Interviewer: The target is bacterial D,D-heptose 1,7-bisphosphate phosphatase: MANELSAAVFIDRDGTIIEDADYCSHPKQVKVLPGVPEALRRLRSKGFKLIVITNQSGIGRGFFTVDEYRSVESEVSRQLGHGLIDATYFCPDVPGQHSSHRKPSPGMILQAKRDYQIDLTRSFFIGDKEIDVECGRNAGVRTIRVQTGFDRDISGSAADWTTKDLPAAAQIILGQRL

The starting minibinder is: MKKKYFKIKEFEYDDPGDGTVTSYWVVVEVDEDGNVVGYPPHPFSTNDEEVAKRRLEYWEELEEEKQKKQ

Structure prediction before any mutation:
Amino acid sequence: MANELSAAVFIDRDGTIIEDADYCSHPKQVKVLPGVPEALRRLRSKGFKLIVITNQSGIGRGFFTVDEYRSVESEVSRQLGHGLIDATYFCPDVPGQHSSHRKPSPGMILQAKRDYQIDLTRSFFIGDKEIDVECGRNAGVRTIRVQTGFDRDISGSAADWTTKDLPAAAQIILGQRL
Amino acid sequence: MKKKYFKIKEFEYDDPGDGTVTSYWVVVEVDEDGNVVGYPPHPFSTNDEEVAKRRLEYWEELEEEKQKKQ
């Protein structure tokens, strides 16, 4: 048999994995949300690749550097458990700039698909903003919107599911036939 | 015009309890002396060295194509 492609859970960072800190630029601002590490471990135990997809316009705006961003990414990794996240894709482009990768463009998802040999039809995107839902839909990935970010009004969302937080989203995913 | 050089760079995390080392990898742009001078477009990090190597090959191939057009 030919090698099977992997399924992935694509995940927004700010407002989904960690508390949204509005241009988070320092490790002291990182606060992983309750239950997230355990939920991610359950997803990994079922064979999902765990891939972070995050817009970081603070870099393009000059509010912080790639090195400052990397220090935040390192602290997120420490609080989750190093190695739990397979990959993090970030986009420094500012809103309104021509960008093939800034969400809701699917560019970062499509890059991850190539890098990890992902079957998008068996994959999910978890995020707290409608641009995450749009990004997932543009890539052909099933979408789950959570209410842990700044914009908690999910009425009218185009997501395939809406739920409270990432742990609840993981329960939905784990209940699906793969 | 001027050829760009790339390499993968490893970041290690030590577990103080048992000495386990966890790594992640990025692709960086380097000068002719090997010093990091930047990052290629569409940055990412990965816990899989082979994924990083495939991305390195991608940037090297694009650079070779640019040199052929010169």

Designer: All structures and effects on binding here are a prediction model's presumably reasonable guesses, not measurements.

Interviewer: What happens with V26A and F44W?

Designer: The variant ranks far worse than the start, which remains our reference. The binder's Val26, in strand 2, rests against target Arg70, and its Phe44, in strand 3, against target Tyr89. Shrinking one and enlarging the other leaves no reliable pose, and either could be responsible.

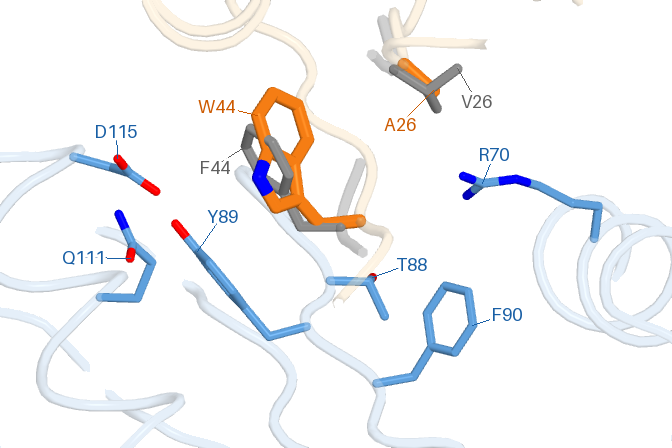
F44W and V26A near target Arg70 and Tyr89, with old side chains gray, new ones orange and target residues blue. Here and below, any dashes link polar atoms that lie close in one sampled model; the text goes by what most predictions agree on, which may be fewer bonds.

Interviewer: And V26Y, N47Y and V51N together?

Designer: They score far below the reference, with no dependable placement. Originally, the binder's loop residue Asn47 hydrogen-bonds to target Gly83 and Asp86, while Val51, in the helix, meets target Asp115 and Tyr116. Polar asparagine may suit that packing poorly, but either new tyrosine could also interfere.

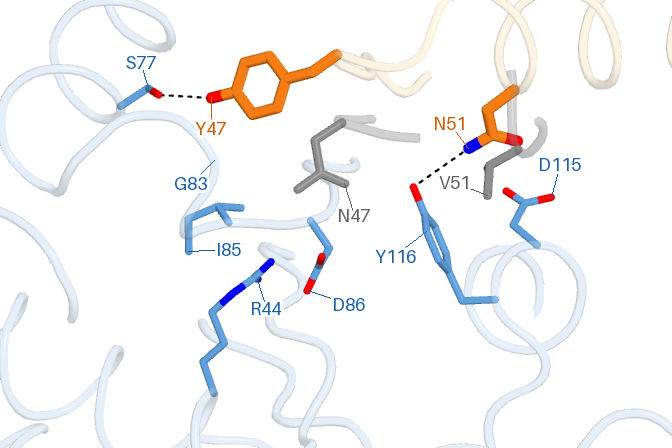
N47Y and V51N with target Gly83, Asp86, Asp115 and Tyr116.

Interviewer: What about S45T, in strand 3?

Designer: It is expected to enhance affinity and becomes the reference. Like serine, threonine pairs its backbone with target Thr88 and hydrogen-bonds to target Glu73, but it also bonds to target Arg70. Its branched side chain favors strands, so it may steady the pairing too.

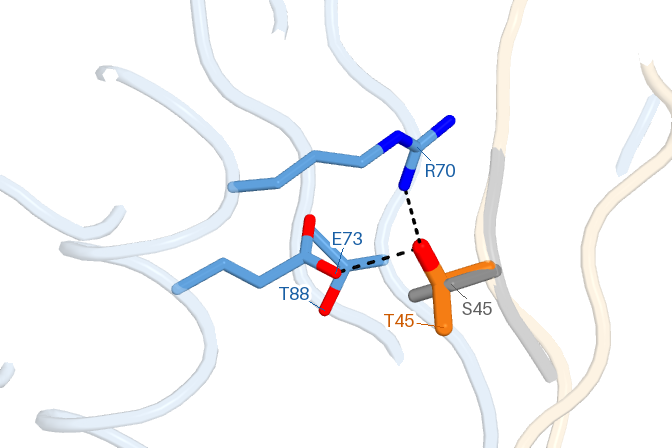
S45T with target Arg70, Glu73 and Thr88.

Interviewer: How does V26E fare?

Designer: It ranks worse, so valine stays. Glutamate replaces packing against target Arg70 with a salt bridge, but the binder's Thr45 loses its hydrogen bond to that arginine. The exchange may not pay in this setting.

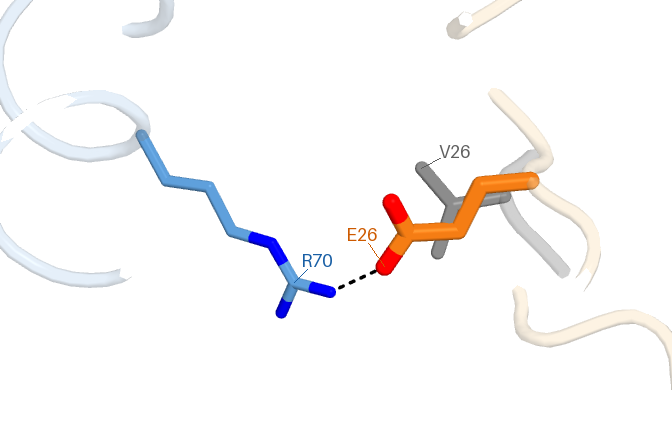
V26E beside target Arg70.

Interviewer: Next come T22V, N47R and L62E.

Designer: This variant scores above the reference, and all three carry forward. In strand 2, Val22 leans on target His82 as threonine did. Arg47 keeps the backbone pairing with target Asp86 and trades side-chain hydrogen bonds for contact with target Gly83 and Ile85, despite a like charge nearby in the target's Arg44. Helix position 62 makes no lasting contact either way. No single change can take the credit.

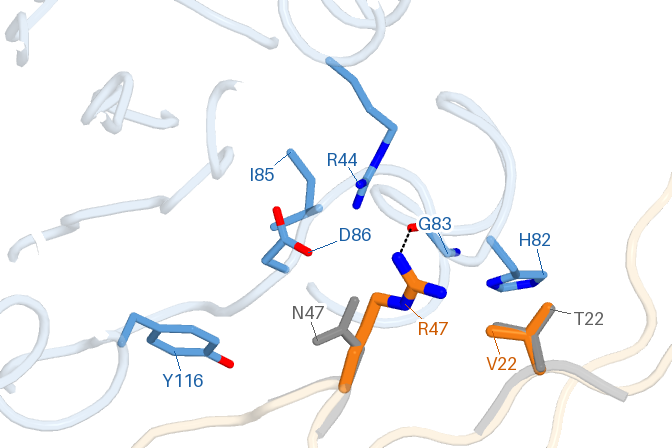
N47R and T22V with target Arg44, His82, Gly83, Ile85 and Asp86.

Interviewer: What do Y24W, V26A and R55E do?

Designer: They are expected to reduce affinity and are dropped. Tyr24, in strand 2, hydrogen-bonds to the backbone of target Gly83, whereas tryptophan only grazes target Glu73. Ala26 hardly reaches target Arg70. In the helix, Glu55 gains a salt bridge to target Arg114 but faces target Asp115, formerly Arg55's partner, with a like charge. Any of these could hurt.

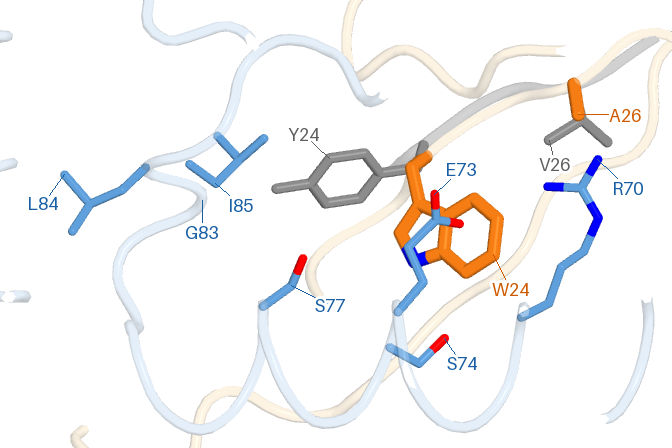
Y24W and V26A with target Arg70, Glu73 and Gly83.

Interviewer: And H42Y with T45S?

Designer: The pair ranks worse, so the reference holds. Loop residue His42 touches target His101, and tyrosine reaches further, to target Gly107, Met108 and Gln111. However, Ser45 gives up the bond to target Arg70. Serine already ranks below threonine here, so the reversal may explain the result.

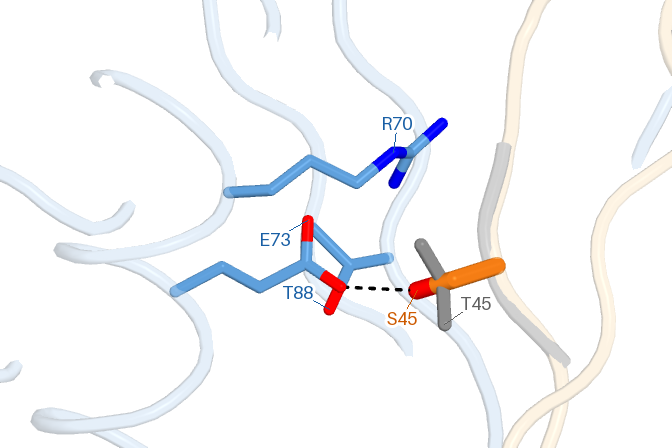
T45S with target Arg70, Glu73 and Thr88.

Interviewer: How about V22I and R47Q?

Designer: They score about level, and neither is adopted. Ile22 still lies against target His82. Gln47 removes the like charge near the target's Arg44 and bonds to the backbone of target Gly83 and Ile85, but packs less widely. Its backbone pairing with target Asp86 survives, which may matter more than charge.

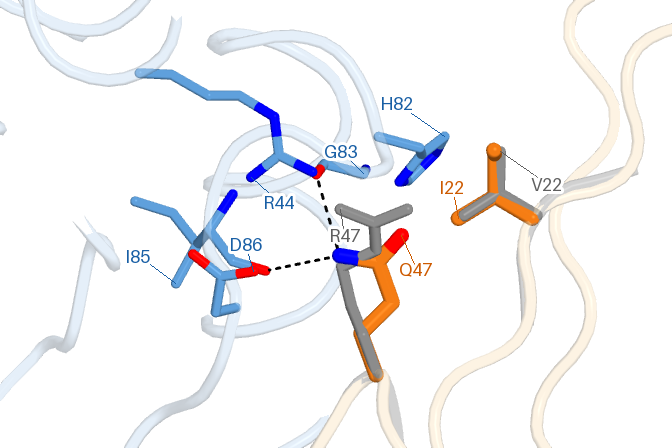
R47Q and V22I with target Arg44, His82, Gly83, Ile85 and Asp86.

Interviewer: What does Y24W do alone?

Designer: It scores below the reference, so tyrosine stays. Tryptophan settles against target Ile85 and loses both the packing and the backbone hydrogen bond at target Gly83. A larger ring apparently cannot replace a well-placed hydroxyl.

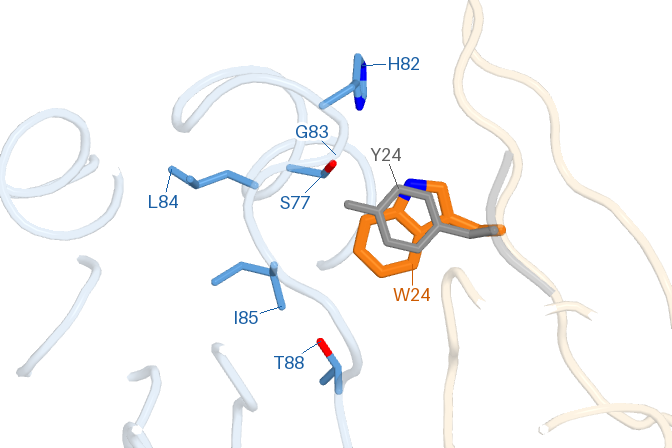
Y24W with target Gly83 and Ile85.

Interviewer: And G17I with V51I?

Designer: This pair is expected to enhance affinity and gives the new reference. Ile51 keeps valine's partners, target Asp115 and Tyr116, perhaps filling the space more snugly. Position 17 makes no stable target contact, though replacing glycine might stiffen its loop. Elsewhere, binder Phe11 comes against target Arg70 as Val26 leaves it. The contributions cannot be separated.

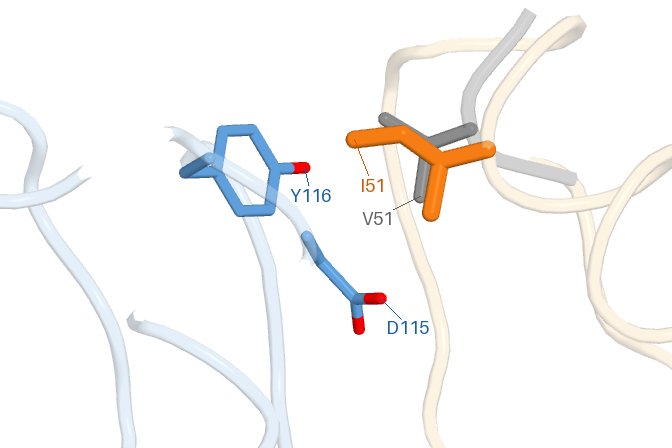
V51I with target Asp115 and Tyr116.

Interviewer: What comes of F11R and F44W?

Designer: They rank far worse, without a credible pose, and are discarded. Phe11, in strand 1, lies on target Arg70, where another arginine could be repelled. Tryptophan may also crowd target Tyr89. Both variants containing Trp44 lose their pose, though each carries another change.

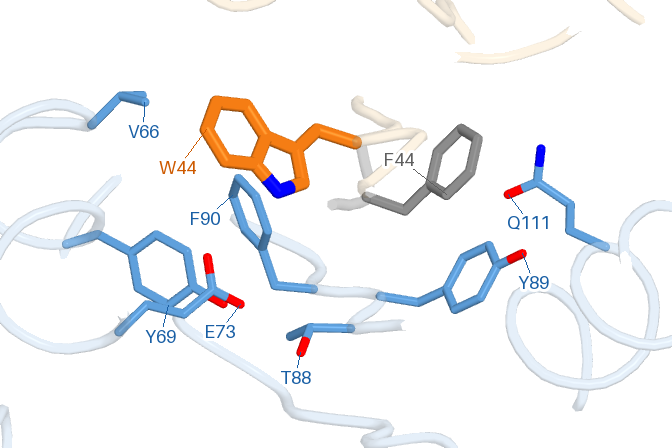
F44W with target Thr88, Tyr89 and Phe90.

Interviewer: Then F11M, R47H and I51D?

Designer: These score far below the reference and are set aside. With the pose uncertain, only the old contacts guide us: Phe11 on target Arg70, Arg47 on target Gly83 and Asp86, and Ile51 on target Asp115 and Tyr116. Placing aspartate against Asp115 is one plausible cause.

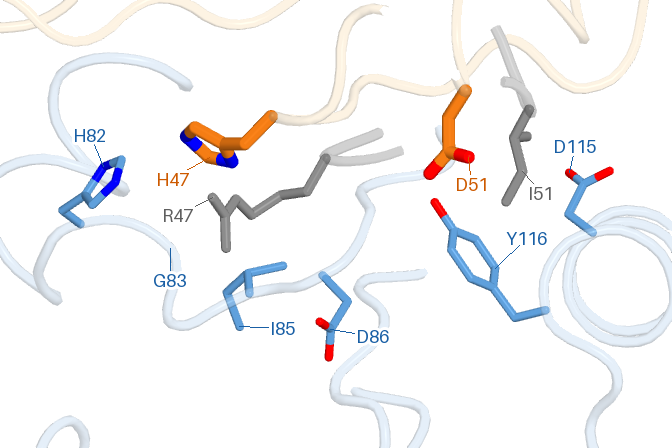
R47H and I51D with target Gly83, Asp86, Asp115 and Tyr116.

Interviewer: What about D14L, in strand 1?

Designer: Predicted affinity is essentially unchanged, so aspartate remains. It has no regular target partner, and leucine merely brushes target His82, probably too lightly to bury much greasy surface.

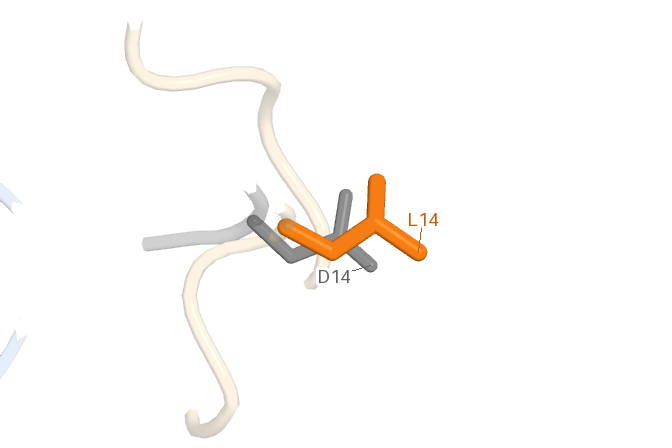
D14L, with no target residue close enough to draw.

Interviewer: How do V26E and V36E fare together?

Designer: They rank better and enter the reference. Val26 no longer has a target partner, and loop residue Val36 only skims target Val66. Both glutamates form salt bridges with target Arg70, and binder Tyr39 gains a hydrogen bond to it, although Thr45 loses target Glu73. V26E alone ranked worse earlier, so the difference could come from Glu36 or from having no valine packing left to sacrifice.

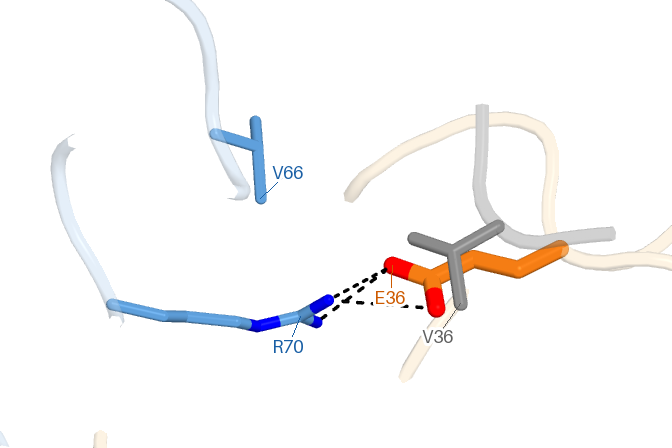
V36E with target Val66 and Arg70.

Interviewer: And P16E with D48N?

Designer: They rank about the same and are not kept. Both lie in loops at the interface's fringe. Glu16 loses proline's faint touch on target His82, and Asn48, like aspartate, scarcely meets target Tyr116, so little seems to be at stake.

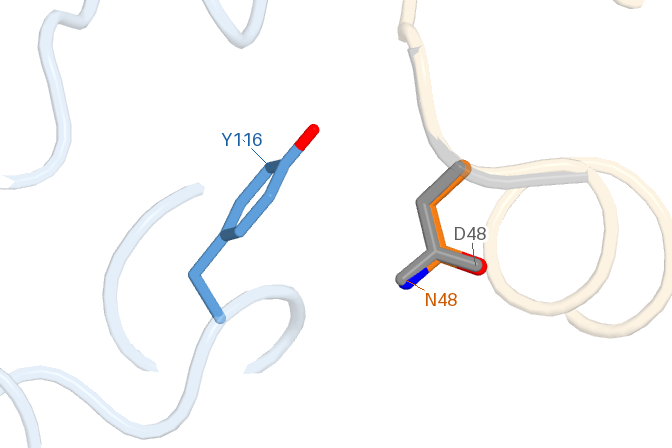
D48N near target Tyr116.

Interviewer: What happens with F44L and T46D?

Designer: The variant is expected to reduce affinity sharply, with no trustworthy pose, and the reference stands. Leucine removes the ring against target Tyr89. Aspartate replaces Thr46, which hydrogen-bonds to target Tyr116, and puts a poor strand former near acidic target residues. Either could unsettle strand 3.

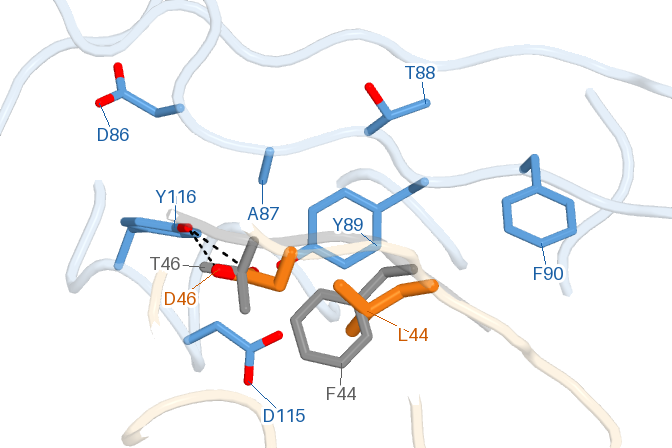
F44L and T46D with target Asp86, Tyr89, Asp115 and Tyr116.

Interviewer: How about Y13Q and E36K?

Designer: They score below the reference and are left out. Tyr13, in strand 1, packs against target Ser74 and His82, while glutamine bonds to the backbone of target Ser74 and Arg78. Lys36 swaps the salt bridge to target Arg70 for one to target Asp67. Binder Val22 and Tyr24 also lose contacts, suggesting the new polar links fail to compensate.

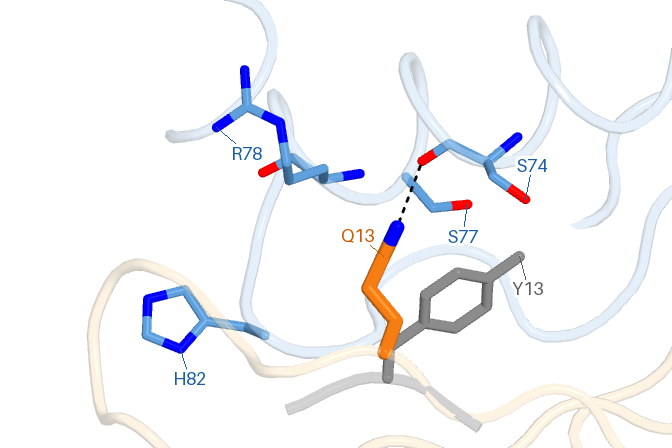
Y13Q with target Ser74, Arg78 and His82.

Interviewer: And F44Q by itself?

Designer: It ranks worse, so phenylalanine stays. Glutamine still touches target Tyr89, but a flexible polar chain probably packs less effectively than an aromatic ring.

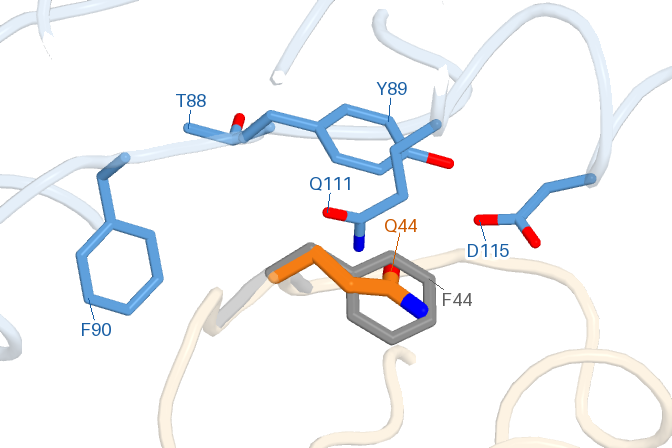
F44Q with target Thr88, Tyr89 and Phe90.

Interviewer: Which design is best overall?

Designer: The one carrying G17I, T22V, V26E, V36E, S45T, N47R, V51I and L62E. It ranks far better than the start, with a confidently predicted interface. Its sequence is: MKKKYFKIKEFEYDDPIDGTVVSYWEVVEVDEDGNEVGYPPHPFTTRDEEIAKRRLEYWEEEEEEKQKKQ

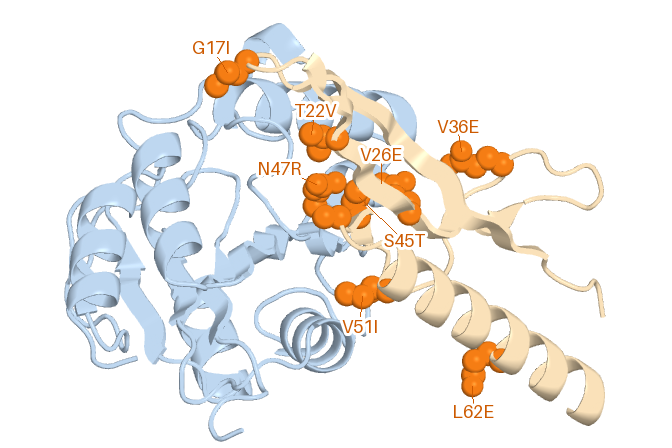
The final complex, with the target pale blue, the binder pale orange and side chains that differ from the start as orange spheres.

Interviewer: What does this target want from a binder?

Designer: The predictions favor backbone pairing from binder Pro43, Thr45 and Arg47 to target Phe90, Thr88 and Asp86. Along that stretch, they prefer phenylalanine at 44 and threonine at 45, with Thr46 bonding to target Tyr116. Position 47 appears to accept arginine or glutamine.

Around it, they favor Tyr24's hydroxyl toward target Gly83, and Tyr13 and a small hydrophobic residue at 22 against target His82. Target Arg70 suits Phe11 and Tyr39, plus glutamates at 26 and 36 together. The helix offers a branched hydrophobic residue at 51 and positive Arg55 toward target Asp115.

They disfavor tryptophan at 24, glutamine at 44 and serine at 45. Less certainly, since these came with other changes, they argue against tryptophan or leucine at 44, polar residues at 51 and like charges facing target Arg70 or Asp115.